Substitutions in a nanobody designed against a bacterial HTH cro/C1-type domain-containing protein

The target was a bacterial HTH cro/C1-type domain-containing protein.

Target sequence: MNYSYTTRNITYMQQKTYDNSIKFGKRVKELRLKSCKSLNNFVMTRGGLSTATWSRIENGVNDIKLSTIIKVAALLNISVGQLMKDIDFDYSIDE

Starting nanobody, numbered sequentially rather than by an antibody scheme: DVQLQASGGGSVQAGGSLRLSCVASQNILSLLAIGWYRQVPGSQRERVALIVDENTFYAGSVEGRFTISRDNAKNSIYLQMNNLKPEDSAVYYCRALLKRAYWGQGTQVTVSS

Predicted starting complex, target first:
Amino acid sequence: MNYSYTTRNITYMQQKTYDNSIKFGKRVKELRLKSCKSLNNFVMTRGGLSTATWSRIENGVNDIKLSTIIKVAALLNISVGQLMKDIDFDYSIDE
Amino acid sequence: DVQLQASGGGSVQAGGSLRLSCVASQNILSLLAIGWYRQVPGSQRERVALIVDENTFYAGSVEGRFTISRDNAKNSIYLQMNNLKPEDSAVYYCRALLKRAYWGQGTQVTVSS
Repeated sequence: MNYSYTTRNITYMQQKTYDNSIKFGKRVKELRLKSCKSLNNFVMTRGGLSTATWSRIENGVNDIKLSTIIKVAALLNISVGQLMKDIDFDYSIDE
Repeated sequence: DVQLQASGGGSVQAGGSLRLSCVASQNILSLLAIGWYRQVPGSQRERVALIVDENTFYAGSVEGRFTISRDNAKNSIYLQMNNLKPEDSAVYYCRALLKRAYWGQGTQVTVSS
């Protein structure tokens, strides 16, 4: 299932944040696919977040709040630690 | 390392079209994200269009006029730019994300009134 998103203008400096959101979203999608291949079926059975919201998370559309990370972990029935495991985040903070 | 080669820039009158190409040195399916950015002199590069998995992202300023696509067999992505405006004039860069980000060299797009 393919989605197209319209976003606000993003500078390359802001893109580091979204790079990490993309990396997080890949991990979320990987874990969701192990549980349920269909995003729509996953959302229908688990609730808690809309299909659109879940899709935005998996595709790294926005910076993600801690509260959303906790909801994702709960809906996947794993700890936040397990959710975050082995994600190769960009930890650079300078410019 | 991912090497990226951008091409297809040029000069065109307002309302015209151009198609940019970017060839990657490795399988684009292995990348976390790949897309197009642009820069006018004196400004930061801004994101224009991006592919993550099967999904596309567009800046609001180009939505409906630009289309990003890919050809996996040719390890290439494209930016079809229609109804071009003078404010679309910029150097266009392709960018790929793997463990880190990699940039291609730019290709100039010039849109005259």

All structures and effects on binding described here were computed, not measured.

The first design carried L98T in CDR3, where the binder's Leu98 only grazed target Lys23. Computed binding was essentially unchanged, and the starting nanobody remained the running best. Thr98 made the same marginal contact, which suggested that neither side chain contributed much to the interface.

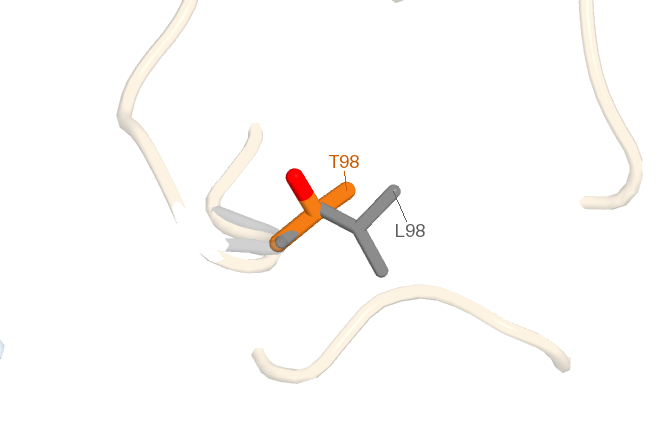
The L98T site, with the old side chain in gray and the new one in orange; target residues, blue in the close-ups, are too distant to appear here. These views use one predicted model apiece and draw its polar contacts as dashes; the text counts only contacts that most of the models share.

L32G removed a CDR1 side chain that lay against target Lys23 and Lys26. This substitution was predicted to impair binding severely and was discarded. The nanobody could no longer be placed on the target with confidence. Leucine probably covered the hydrocarbon stems of the two lysines, whereas glycine would leave them bare and might also loosen the loop.

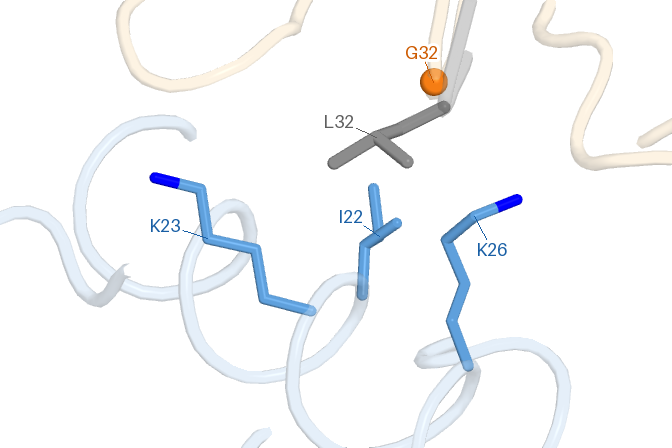
L32G beside target Ile22, Lys23 and Lys26.

In CDR2, N55I replaced an asparagine that contacted target Tyr3, Tyr5 and Asn59 and hydrogen-bonded to Asn59 and the Tyr3 backbone. The change was expected neither to help nor to hurt, and Asn55 was retained. Isoleucine kept the packing without the hydrogen bonds, so those bonds were either dispensable or offset by the added nonpolar surface.

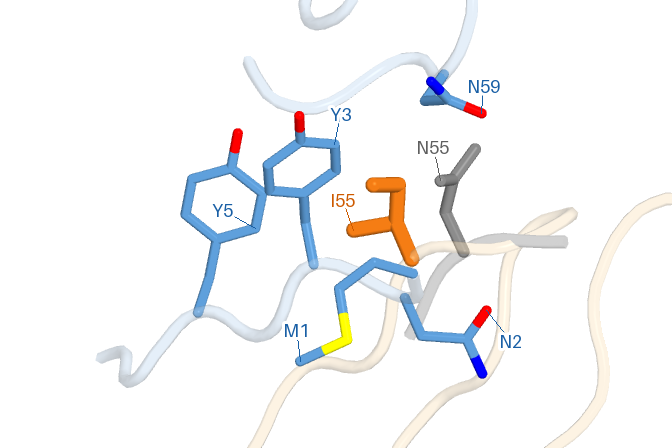
N55I with target Met1, Asn2, Tyr3, Tyr5 and Asn59.

Y58E altered a CDR2 residue whose backbone paired with target Tyr5 and Thr7, both in a strand. Computed binding stayed about level, and the running best stood. Glu58 had no consistent contact with the target, while the binder's Ala33 gained one with target Ile22. The contacts did not explain why losing the pairing cost so little.

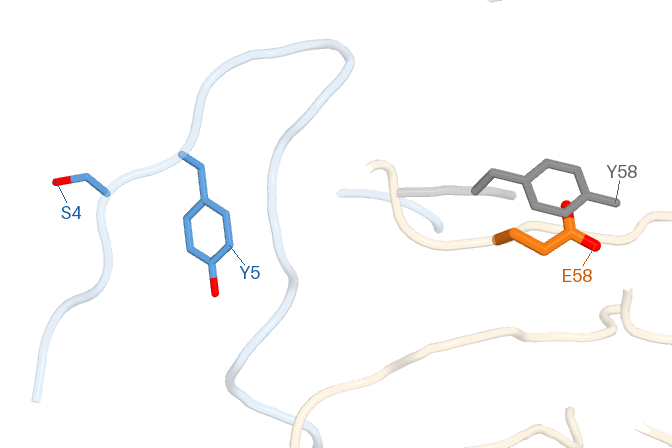
Y58E near target Ser4 and Tyr5.

Y58L exchanged the same strand-pairing tyrosine for an aliphatic residue. Predicted affinity was similar to that of the running best, so the substitution was not kept. Leu58 retained backbone pairing with target Tyr5 but not Thr7. The aromatic ring appeared unnecessary at a position that bonded through its main chain.

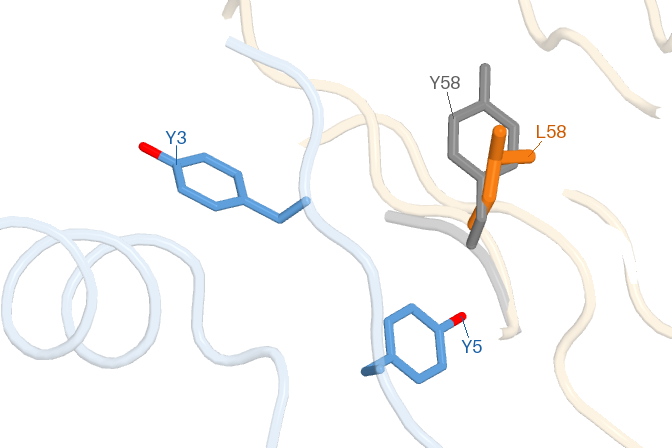
Y58L with target Tyr3 and Tyr5, the old binder superimposed on the new pose.

R95Q neutralized the CDR3 arginine that formed a salt bridge with Asp19 on a target helix. It made no appreciable difference to computed binding, and Arg95 stayed. Gln95 hydrogen-bonded to Asp19, and the nanobody shifted, bringing its Tyr37 and Arg47 against target Tyr18 and losing the contacts of its Arg45 with target Tyr12. The hydrogen bond and new packing may have compensated for the lost charge.

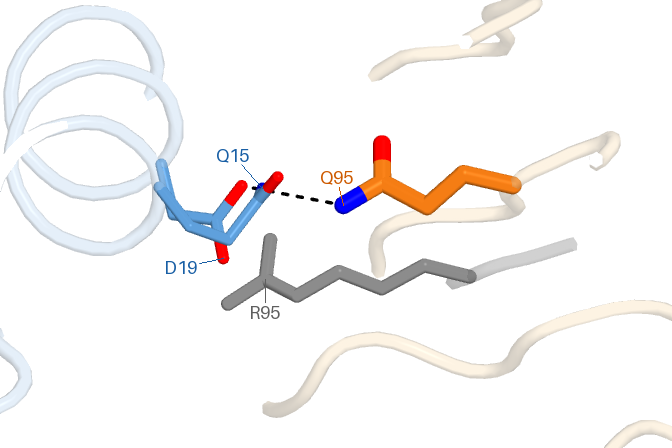
R95Q facing target Gln15 and Asp19.

The next design, L97M, changed a CDR3 leucine that rested on target Asp19 and Ile22. Computed binding went down sharply, and the leucine was kept. No reliable arrangement of the complex emerged. Because both residues are hydrophobic, shape was the likelier cause: branched leucine may have fitted the helix surface in a way that the longer, more flexible methionine could not.

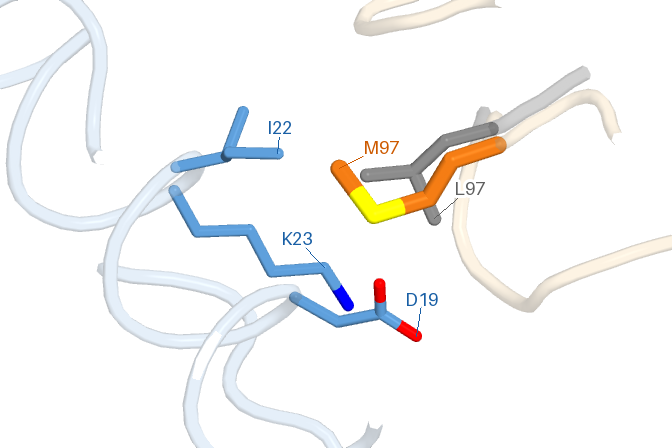
L97M with target Asp19, Ile22 and Lys23.

V52F enlarged a CDR2 residue that made only light contact with target Ile22, Lys26 and Asn59. It was expected to reduce affinity and was not carried forward. Phe52 packed more fully against those residues, but the binder's Arg47 lost hydrogen bonds to target Thr7 and Gln15, and its Arg45 lost packing against target Tyr12. The ring may have gained local contact at the expense of the framework's fit.

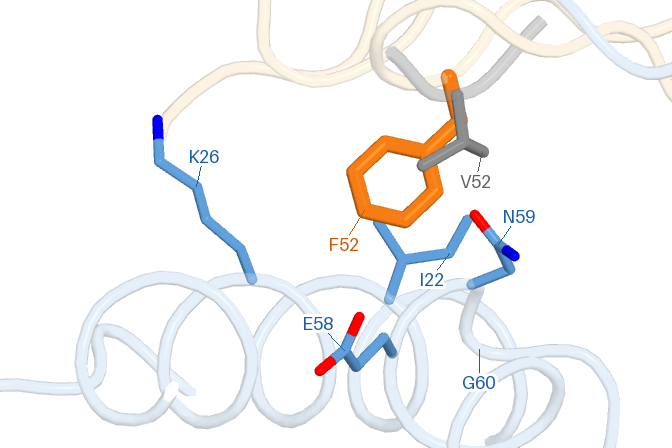
V52F among target Ile22, Lys26, Glu58, Asn59 and Gly60.

T56N replaced a CDR2 threonine that paired with the backbone of target Tyr3 and Tyr5 and hydrogen-bonded to Ser4. The predicted effect on binding was negligible, leaving the running best in place. Asn56 kept only the backbone bond to Tyr3, suggesting that this edge of the interface tolerated some loss of hydrogen bonding.

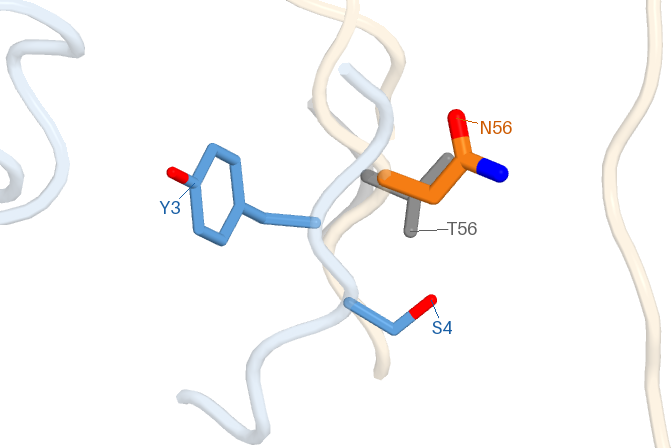
T56N alongside target Tyr3 and Ser4.

Y58V put a small, β-branched residue in place of the tyrosine paired with target Tyr5 and Thr7. It was predicted to improve binding, and this design became the running best. Val58 contacted target Asn2 and paired with Tyr3 and Tyr5, a changed strand register. The binder's Arg47 reached target Tyr18 and Val61, while its Arg45 left target Tyr12. Valine's strong preference for extended backbones could explain its advantage over glutamate and leucine, and its compactness its advantage over tyrosine.

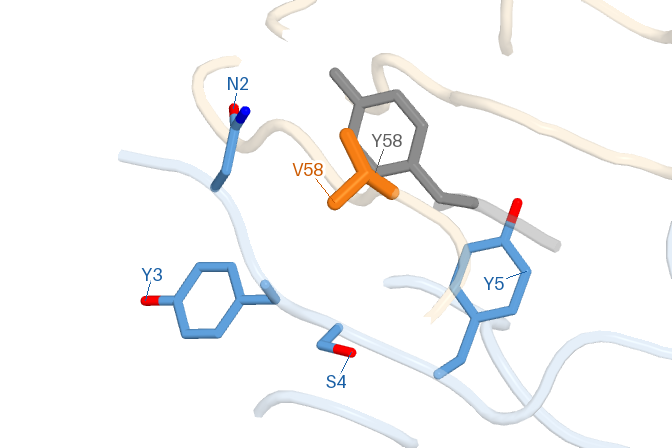
Y58V with target Asn2, Tyr3, Ser4 and Tyr5.

F57P/L98I was made on the Val58 background. The binder's Phe57, in CDR2, sat against target Tyr3, Tyr5, Asn59 and Val61, whereas its Leu98 only brushed target Lys23. The pair was expected to hurt binding greatly and was dropped, with no dependable pose obtained. Proline was the more plausible cause, since it lacks a backbone NH and would distort the strand between binder Thr56 and Val58, but neither substitution was tested alone.

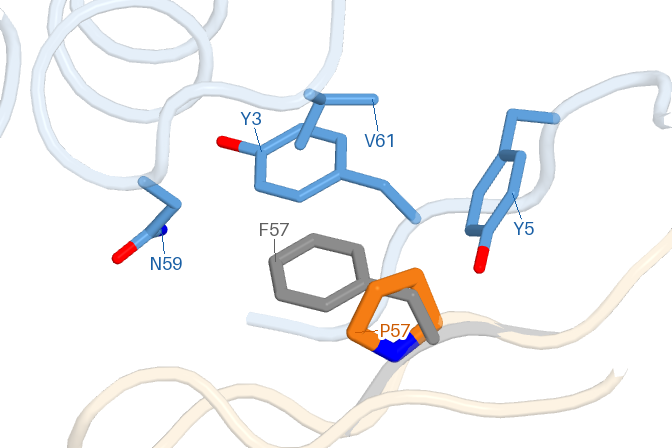
F57P with target Tyr3, Tyr5, Asn59 and Val61.

L32Y introduced an aromatic ring where the binder's Leu32 packed against target Lys23 and Lys26 and made a backbone hydrogen bond to Lys26. Computed binding went up, and Tyr32 joined Val58 in the running best. Tyrosine kept the packing on both lysines, though not the hydrogen bond. The pose also shifted, restoring bonds from binder Arg45 to target Tyr12 and from binder Arg47 to target Thr7 and Ile10. A broad ring probably suited the lysine stems better than leucine did.

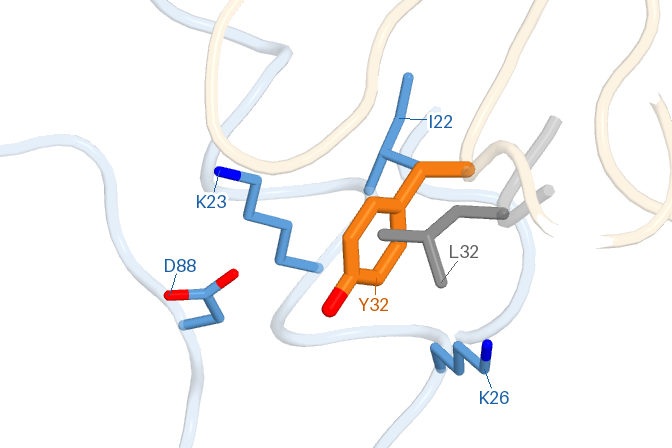
L32Y with target Ile22, Lys23, Lys26 and Asp88.

R95K conserved the positive charge of the binder residue salt-bridged to target Asp19. It was expected to reduce affinity substantially and was not adopted. Lys95 still formed the salt bridge, but the framework hydrogen bonds just regained by Arg45 and Arg47 disappeared. The penalty therefore seemed to come from how the nanobody sat as a whole.

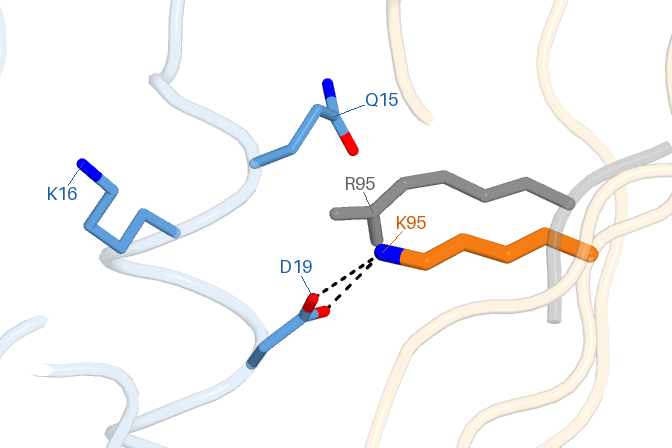
R95K opposite target Gln15, Lys16 and Asp19.

Y32N swapped the ring lying across target Lys23 and Lys26 for a short polar side chain. Binding was predicted to weaken, and Tyr32 was retained. Asn32 contacted Lys26 and bonded to it through the backbone but no longer reached Lys23. This was consistent with a need for enough bulk to span both lysines.

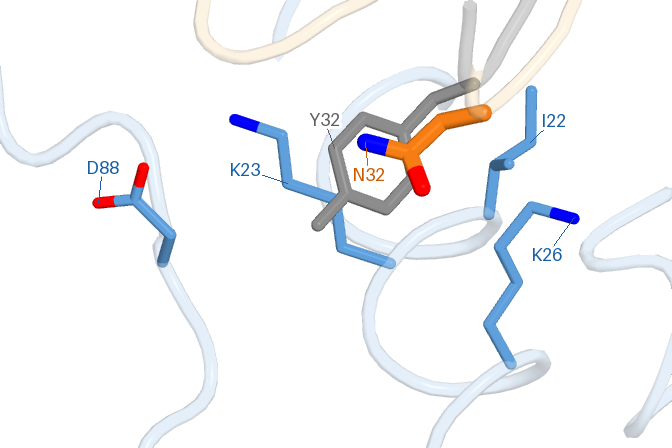
Y32N with target Ile22, Lys23, Lys26 and Asp88.

Y32A/V58Y truncated the same lysine-covering tyrosine and reverted Val58, which now paired with target Tyr5 and Thr7. Computed binding went down, so the running best was unchanged. Ala32 engaged target Lys26 alone, while Tyr58 preserved the strand pairing. Loss of the Lys23 contact again offered a likely reason, although the reversion may also have contributed.

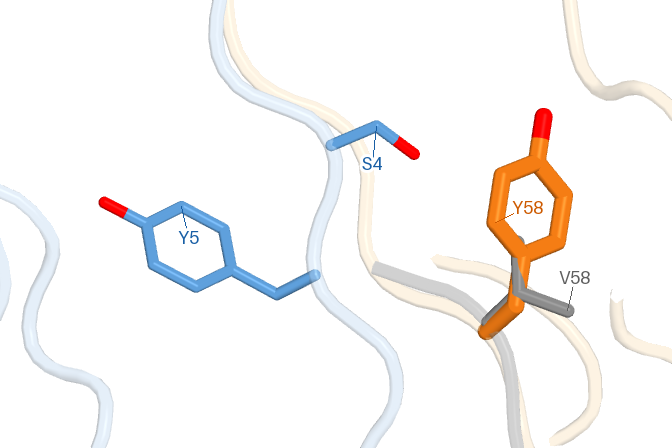
V58Y next to target Ser4 and Tyr5.

F57M/R95K replaced the phenylalanine then touching target Tyr5, Thr7, Asn59 and Val61, along with the arginine paired with target Asp19. The combination was expected to enhance affinity, and both substitutions entered the running best. Met57 kept the contacts with Tyr5, Thr7 and Val61 and exchanged Asn59 for target Ile22. Lys95 formed the Asp19 salt bridge and a hydrogen bond to target Gln15. Since R95K alone had been strongly unfavorable, Met57 accounted for the difference on the Lys95 background, perhaps because its flexible chain let the nanobody settle against both strand and helix. It was not tested with Arg95.

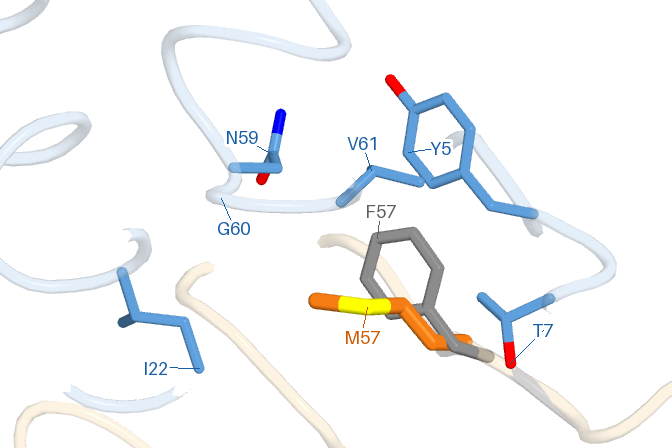
F57M among target Tyr5, Thr7, Ile22, Asn59, Gly60 and Val61.

L98T/A101V changed two CDR3 residues: Leu98, whose backbone now hydrogen-bonded to target Lys23, and Ala101, which lay just within reach of target Gln15 and Asp19. Computed binding held steady, and neither substitution was kept. Thr98 preserved the backbone bond and Val101 only skimmed Asp19, so both side chains appeared peripheral.

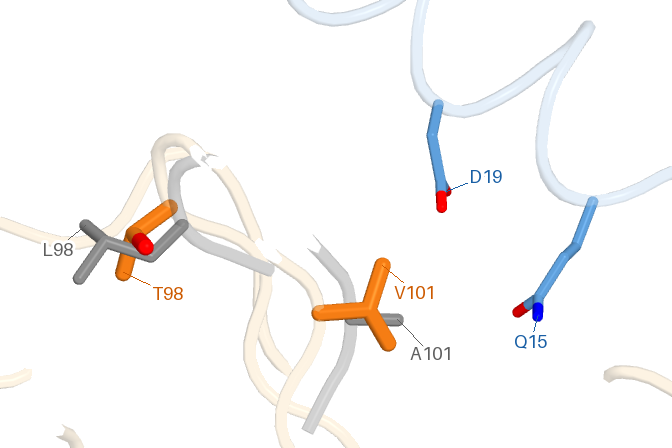
L98T/A101V with target Gln15 and Asp19.

K95H/L98F replaced the lysine bonded to target Gln15 and Asp19 and the leucine whose backbone bonded to target Lys23. The design was predicted to impair binding markedly and was rejected. His95 and Phe98 made only faint contact with those partners, and the salt bridge and hydrogen bonds were gone. Histidine, shorter than lysine and mostly uncharged, probably could not hold Asp19, but an effect of the bulky Phe98 could not be excluded.

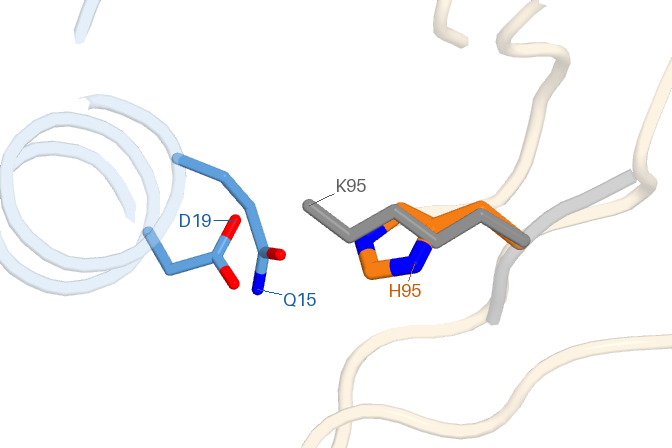
K95H with target Gln15 and Asp19.

The best design overall was L32Y/F57M/Y58V/R95K. It was predicted to bind far better than the starting nanobody, although confidence in its modelled interface was only moderate.

Final sequence: DVQLQASGGGSVQAGGSLRLSCVASQNILSLYAIGWYRQVPGSQRERVALIVDENTMVAGSVEGRFTISRDNAKNSIYLQMNNLKPEDSAVYYCKALLKRAYWGQGTQVTVSS

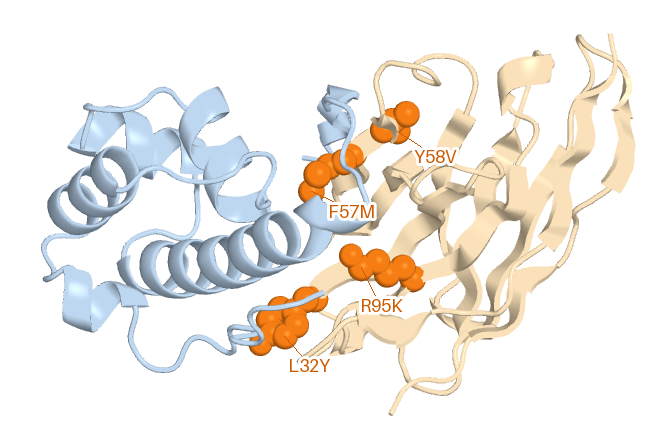
The final complex, with the target in pale blue, the binder in pale orange and the side chains that differ from the start as orange spheres.

Taken together, the predictions favored a binder that engaged both the target's N-terminal strand and the helical surface that follows it. Along the strand, binder Thr56, Val58 and Gly60 paired through their backbones with target Tyr3, Tyr5 and Thr7, and compact valine was the best residue tried at position 58. A hydrophobic residue at binder position 57 covered target Tyr5 and Val61, with methionine also reaching Ile22. Framework residues 44 to 47 lay along target Asn9 to Met13, but were never varied.

On the helix, the predictions favored a large aromatic residue at binder position 32, spanning target Lys23 and Lys26; in the final model, this tyrosine also hydrogen-bonded to target Asp88. They favored leucine at binder position 97, against target Asp19 and Ile22, and a long polar side chain at position 95 able to bond to Asp19, with lysine doing well only alongside Met57. The substitutions to avoid were small residues at position 32, phenylalanine at 52 and methionine at 97, and probably also proline at 57 and histidine at 95, each of which was seen only with a second change.